Student: The target is a ChsH2 C-terminal OB-fold domain-containing protein from Thermoprotei.

Target sequence: MVKMFKYYVCEKCGKGYYPKKVRCRCGSTSFKEVIDENAEGKIYTYTIIYVPPKGFTPPIAVAIAEYNGMRFLGKYNGDPGKIKIGEKVRLDTSEDGSILISPIES

Starting minibinder: SFEEATEVAQDYIEEIEEKGDDEEAEKIAEEAIEEFGGKAEPEPPPDTKNKKAAIIAIIIGIIISYFS

A model of the two together, with the target as the first chain:
Amino acid sequence: MVKMFKYYVCEKCGKGYYPKKVRCRCGSTSFKEVIDENAEGKIYTYTIIYVPPKGFTPPIAVAIAEYNGMRFLGKYNGDPGKIKIGEKVRLDTSEDGSILISPIES
Amino acid sequence: SFEEATEVAQDYIEEIEEKGDDEEAEKIAEEAIEEFGGKAEPEPPPDTKNKKAAIIAIIIGIIISYFS
């Protein structure tokens, strides 16, 4: 059961990353871990992958969600045929370390 | 792997976000197509009106397909 979104924020410039980077694009190596148990965002853009990596049932949707002015790439956990730009979603960090993007009002 | 693909895709996305305009985003997309293209040509979301967002969607599709 995935119930939280964990990501990393550069303490110098405030840019968010997942997974953690050694060095921010601003040059800083100082990051803080942020956890949000109810991370809500919106679909910024997406694509449909008809020949996905092994372990996925095709097709899958891969999306970028906008969350608190940051953009995160993850797998869409809803119906790939229903994904829309601007759709309200939650973000969660999966057990395998990837980001899951789930529709809120499915 | 999916994880490798998303990490690579994220780097391109970050560069596009830093460069700021649609023309530079197209140049970066051409670089990704040259390096990772050749499998399938992904389509941008039908509901997008943002050229940069459409470019990013294409890059994601190319890179994910390449590592698949």

Tutor: The structures and outcomes we discuss are a model's predictions, plausible but not verified by measurement.

Student: What happens with the binder replacements P46K and Y66H? Loop residue P46 grazes target Y46, while Y66 in helix 3 has no lasting contact.

Tutor: Predicted binding is unchanged. K46 also just grazes Y46 and H66 finds no partner, though binder E43 gains hydrogen bonds nearby. The starting design remains the template, the best design so far, on which each variant builds.

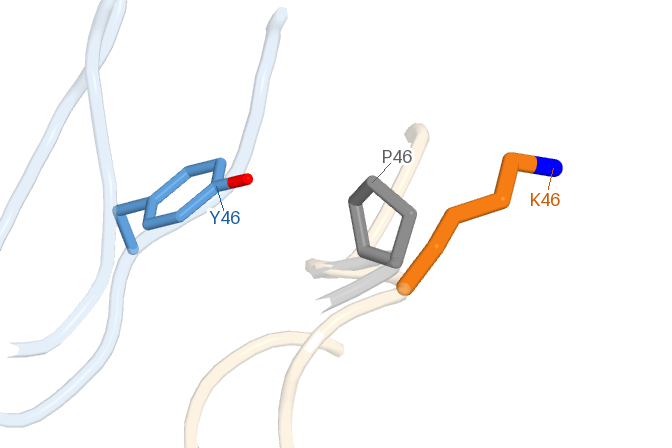
P46K beside target Y46, with the old side chain gray, the new one orange and the target blue. Throughout, dashed lines are the polar contacts of just the one model drawn; the description keeps to bonds found in a majority of the models.

Student: What about E3L and A53Q? E3 in helix 1 lies near target D96; A53 in helix 3 meets target Y44 and hydrogen-bonds through its backbone to T45.

Tutor: The predicted effect is positive, and this becomes the template. L3 rests against target S98, while Q53 adds a hydrogen bond to Y44's backbone and packing against T45. Both that bond and relief of the repulsion between two acids may contribute.

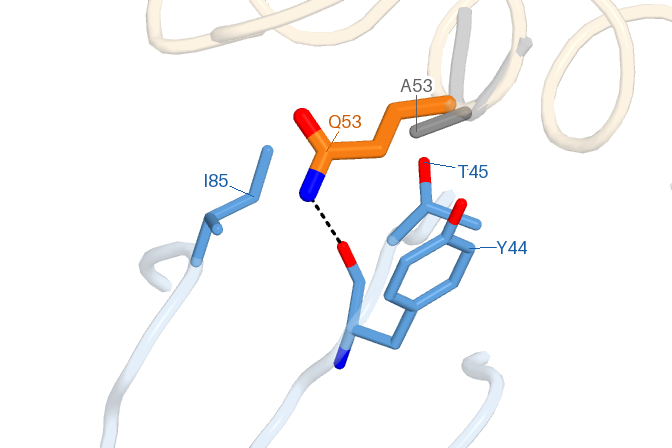
A53Q with target Y44, T45 and I85.

Student: And K49V with G61H? Loop residue K49 has no steady partner, and G61 in helix 3 skims target T47 and I49.

Tutor: This variant ranks about the same, so the template stays. V49 remains free. H61 hydrogen-bonds to target T47 and the backbone of I48, but these extra contacts bring no evident benefit.

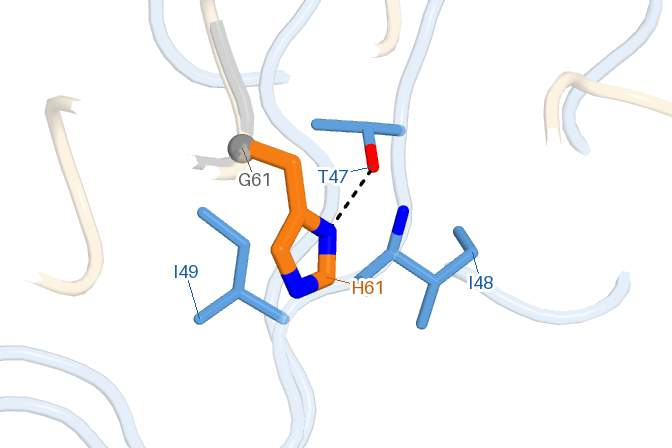
G61H with target T47, I48 and I49.

Student: How do E17Y, K49I and A57G fare? E17 in helix 1 forms a salt bridge with target R71, K49 is free, and A57 in helix 3 brushes target residues 45 to 47.

Tutor: They are computed to be unfavorable. Y17 hydrogen-bonds to target Y44 but gives up the salt bridge, G57's backbone bonds to target T47, and I49 stays free. The lost charge pair, or glycine loosening the helix, may outweigh the new bonds.

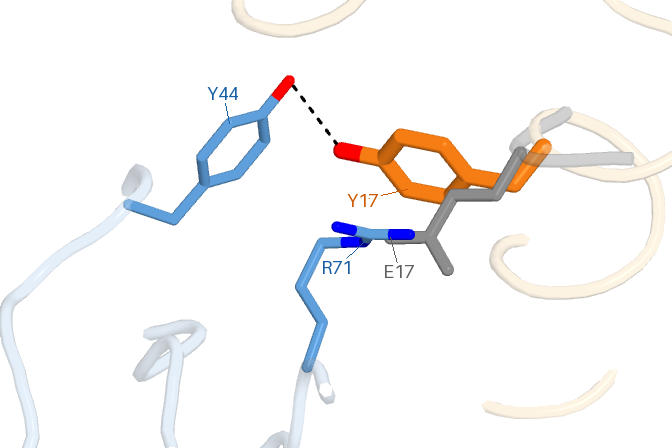
E17Y with target Y44 and R71.

Student: What of D11E, E17D and P46L? The two helix 1 acids pair with target K21 and R71, respectively, and P46 skims target Y46.

Tutor: The predicted effect is neutral, and none is kept. Both salt bridges survive, and L46 remains peripheral. These charge pairs appear to tolerate either length of acid.

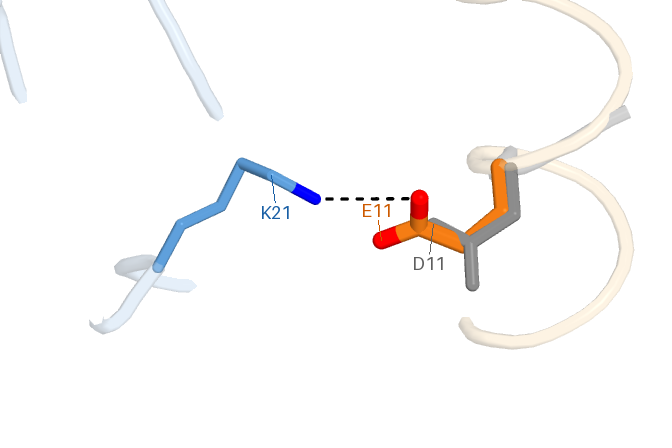
D11E with target K21.

Student: Suppose the replacements are L3G, T48K and S65F. L3 contacts target S98, loop residue T48 brushes target I85, and S65 in helix 3 brushes target I49.

Tutor: Predicted binding is essentially unchanged, so the template holds. G3 and F65 have no stable contacts, and K48 hardly reaches I85. Leucine's packing at position 3 therefore seems dispensable.

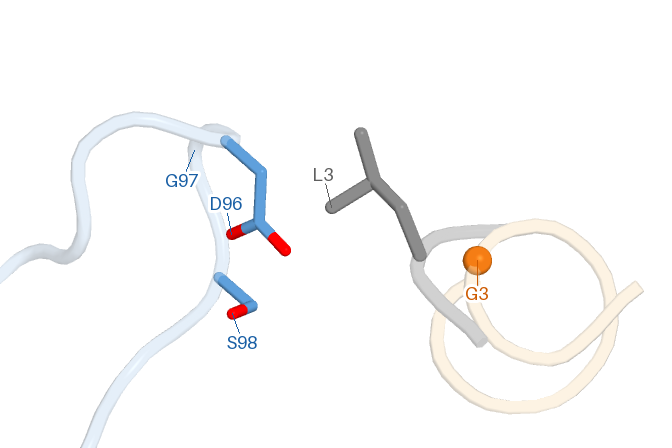
L3G with target D96, G97 and S98.

Student: What do E14S and I56F do? E14 in helix 1 lies against target Y17 and pairs with K21; I56 in helix 3 touches target T45.

Tutor: The variant ranks level with the template and is set aside. S14 loses both contacts, while F56 reaches target Y44 and I64. Either the replacements matter little, or a loss and a gain cancel.

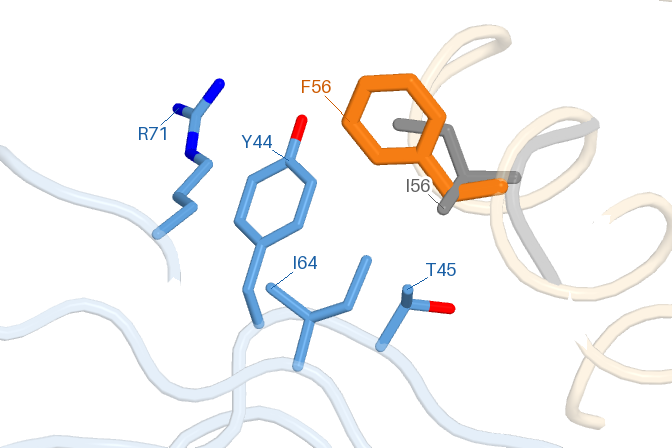
I56F with target Y44, T45, I64 and R71.

Student: And T48V with S65A, where the old residues only skim target I85 and I49, respectively?

Tutor: The pair is computed to be neutral and is not carried forward. V48 makes nonpolar contact with I85, and A65 has no steady partner. Neither hydroxyl seems important.

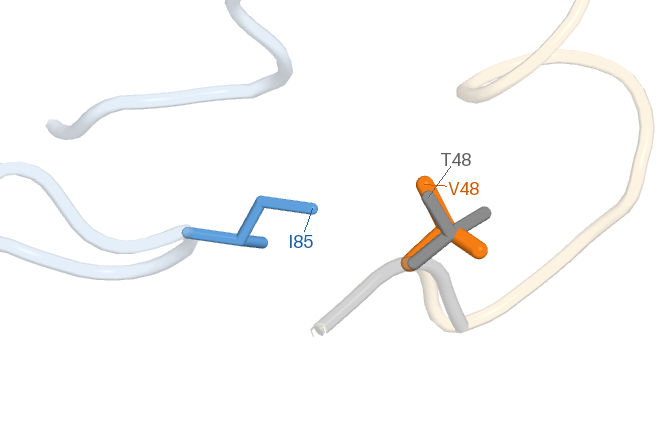
T48V with target I85.

Student: What follows from D47P and Q53K? Loop residue D47 hydrogen-bonds to target Y46 and the backbone of I85, and Q53 to the backbone of target Y44.

Tutor: Predicted binding is reduced. P47 makes neither bond, and neighboring binder P45 loses its packing against Y46 and I85. K53 still lies against Y44 but no longer bonds to it. Losing these polar anchors probably hurts, though either replacement could be responsible.

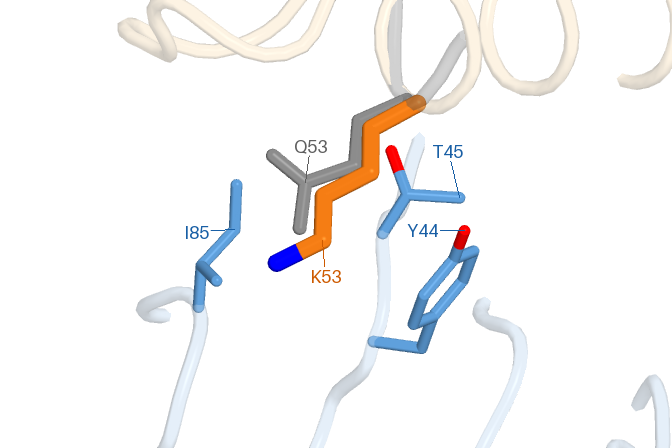
Q53K with target Y44, T45 and I85.

Student: Consider A9K and E14K in helix 1. A9 lightly touches target L73, while E14 contacts target Y17 and K21.

Tutor: The predicted effect is strongly negative. No reliable bound arrangement emerges, so contacts cannot explain it. Since a variant with S14 is tolerated, I suspect repulsion between K14 and target K21, or the cost of placing a long, charged K9 beside nonpolar L73.

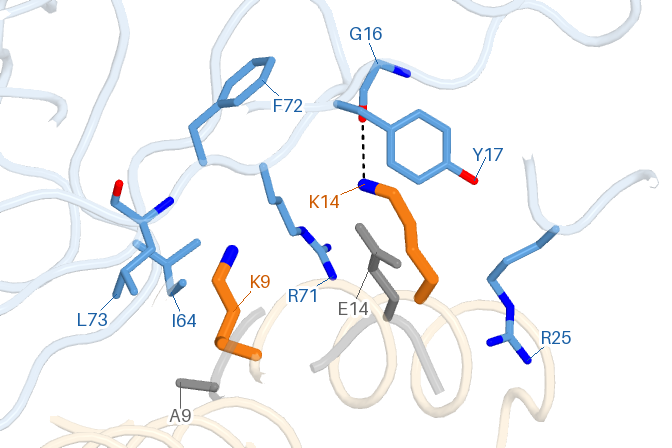
E14K and A9K with target residues including Y17, R25 and L73.

Student: What if I56F comes with S68I? I56 touches target T45, and the terminal S68 meets target P52 and P53 and hydrogen-bonds to V51's backbone.

Tutor: The ranking hardly moves, and the template is retained. F56 again reaches target Y44 and I64, while I68 loses serine's contacts. In neither pairing does the aromatic ring give a net advantage.

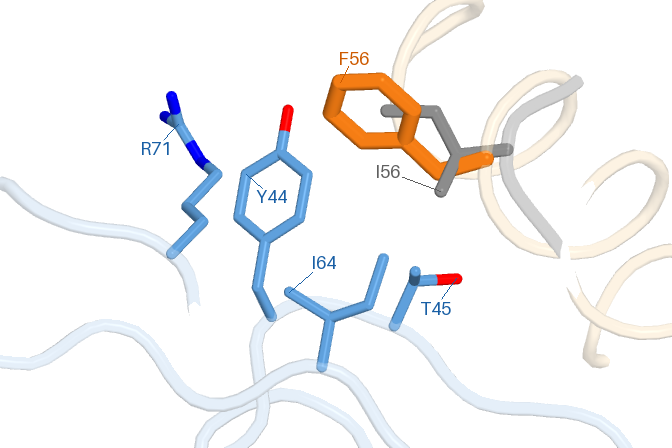
I56F among target Y44, T45, I64 and R71.

Student: How about T6L, E41N and D47E? T6 in helix 1 meets target L73, loop residue E41 has no steady contact, and D47 bonds to target Y46 and I85.

Tutor: Predicted binding is improved, and all three enter the template. L6 gives L73 a fully nonpolar partner. E47 keeps the hydrogen bonds and also reaches target K84, while N41 stays free. Better hydrophobic matching and the longer acid are both plausible causes.

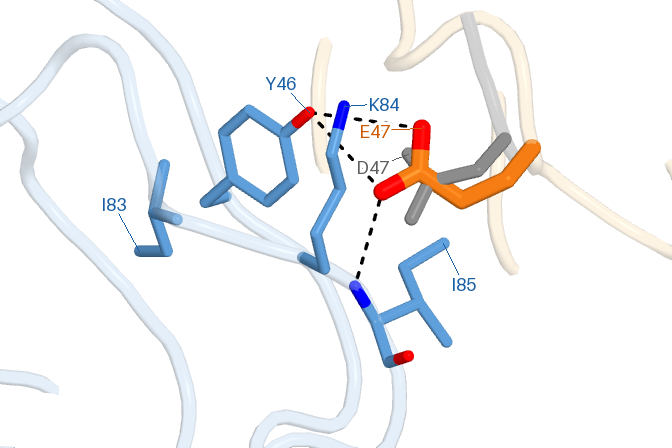
D47E with target Y46, I83, K84 and I85.

Student: What happens with F2E, E17Q and T48L? F2 in helix 1 nestles among target P53, F56, I60, V62 and K75. E17 pairs with target R71, and T48 grazes target I85.

Tutor: This variant is far inferior by the score. E2 retains only a glancing contact with F56, and Q17 loses the salt bridge, although L48 settles against I85. Trading a ring for a charge in a largely hydrophobic pocket is likely costly, but that replacement is not isolated.

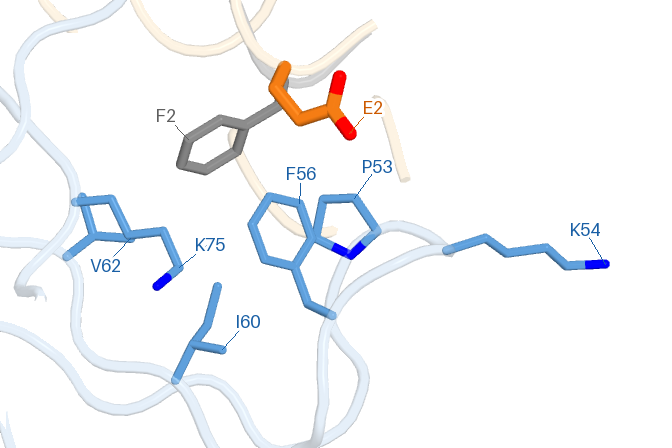
F2E with target P53, K54, F56, I60, V62 and K75.

Student: And L3E with E47D? L3 touches target S98, while E47 engages target Y46, K84 and I85.

Tutor: The variant ranks worse. E3 again sits near the negative target D96, and D47 keeps its hydrogen bonds but loses K84. Repulsion, shorter reach or both could account for it.

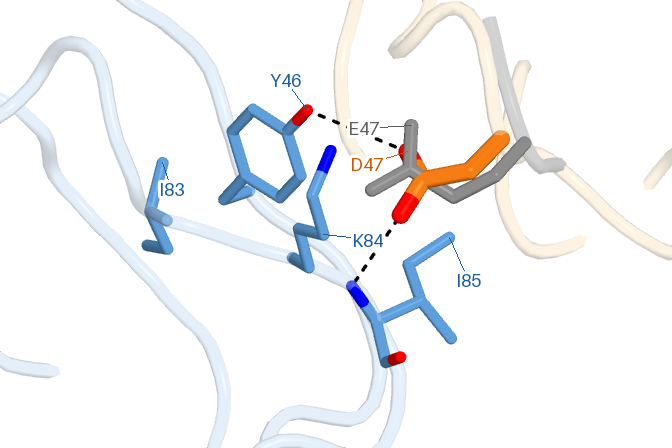
E47D with target Y46, I83, K84 and I85.

Student: What about E7F and Q10S in helix 1? E7 lies against target P19, and Q10 hydrogen-bonds to the backbone of target L73.

Tutor: The pair is computed to be favorable and joins the template. F7 keeps the P19 contact, while S10 loses the bond and only skims target Y18 and L73. Aromatic rings often stack well on proline, which may explain the gain, though S10 could contribute.

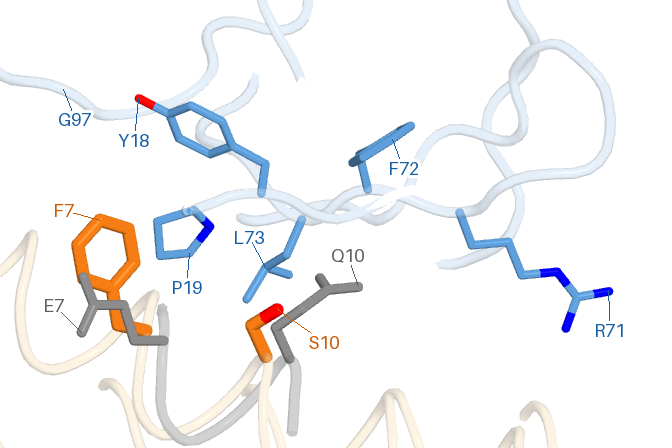
Q10S and E7F with target residues including Y18, P19 and L73.

Student: How does L3E fare with Q53A? L3 now contacts target G97 and S98, and Q53 bonds to the backbone of target Y44.

Tutor: Predicted binding is sharply reduced. E3 presses against target D96, and A53 loses the Y44 bond, although its backbone bonds to target T45. Both variants restoring E3 suffer while the one with G3 does not, suggesting that avoiding the acid matters more than having leucine. The share due to Q53A is uncertain.

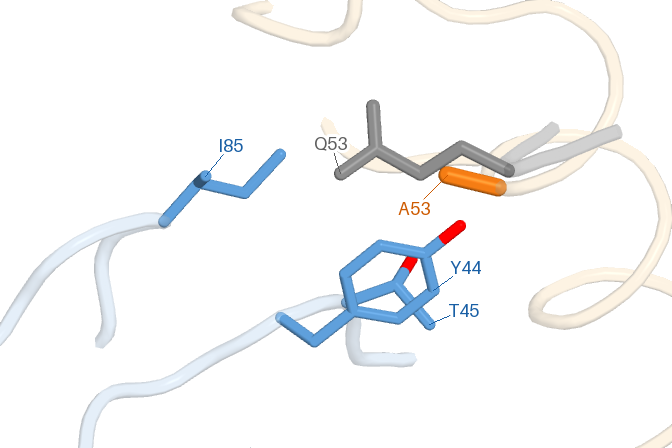
Q53A with target Y44, T45 and I85.

Student: What of L6F and A9V? L6 sits against target L73, which A9 just brushes.

Tutor: This variant ranks far worse. F6 spreads across target V62, L73, G74 and K75, and V9 meets L73, but binder F2, L3 and I13 each lose some packing. The added bulk may crowd a surface that already fits closely.

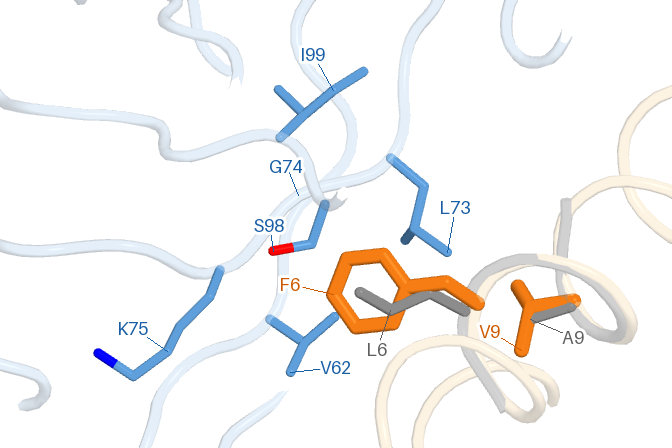
L6F and A9V with target residues including V62, L73, G74 and K75.

Student: And E15S with I60N? E15 in helix 1 grazes target R25; binder I60 in helix 3 fits among target T47, V62, I64 and L73.

Tutor: These are computed to be highly unfavorable. S15 has no steady contact, and N60 hydrogen-bonds to T47 but loses the hydrophobic packing. With E15 so peripheral, a polar amide in that nonpolar patch is the likelier cause.

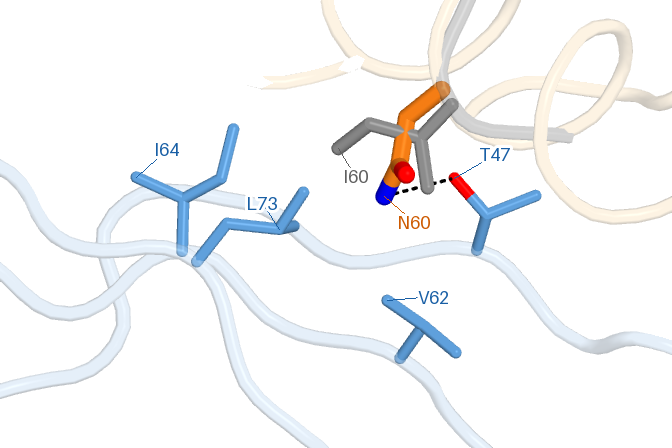
I60N with target T47, V62, I64 and L73.

Student: Which design is best overall?

Tutor: The template carrying E3L, T6L, E7F, Q10S, E41N, D47E and A53Q. It ranks far better than the start, and its interface is predicted with confidence.

Its sequence: SFLEALFVASDYIEEIEEKGDDEEAEKIAEEAIEEFGGKANPEPPPETKNKKQAIIAIIIGIIISYFS

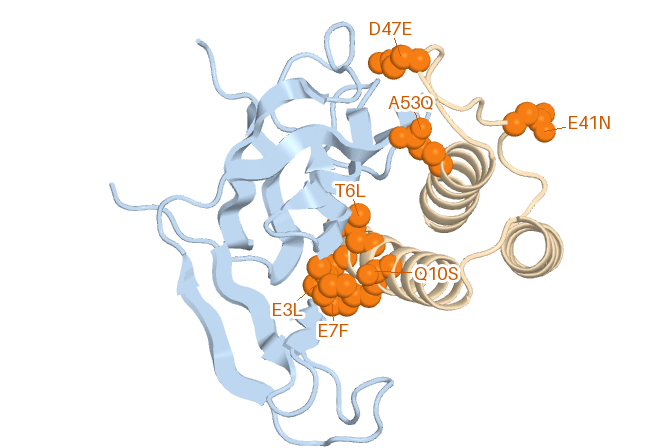
The final complex, with the target pale blue, the binder pale orange and side chains that differ from the start as orange spheres.

Student: So what does this target want from a binder?

Tutor: The predictions favor a fitted hydrophobic face on helices 1 and 3: binder F2 in the pocket by target F56, L6 against target L73, F7 on target P19, and I60 among target V62, I64 and L73. Around it, they favor binder E47 bonding to target Y46 and I85, Q53 bonding to the backbone of target Y44, and an acid at 17 facing target R71. Because replacements come in groups, these individual preferences are inferences.

On the binder, the predictions argue against polar residues at 2 and 60, an acid at 3 near target D96, lysines at 9 and 14 together, proline at 47, and added bulk at both 6 and 9, even when it creates new contacts.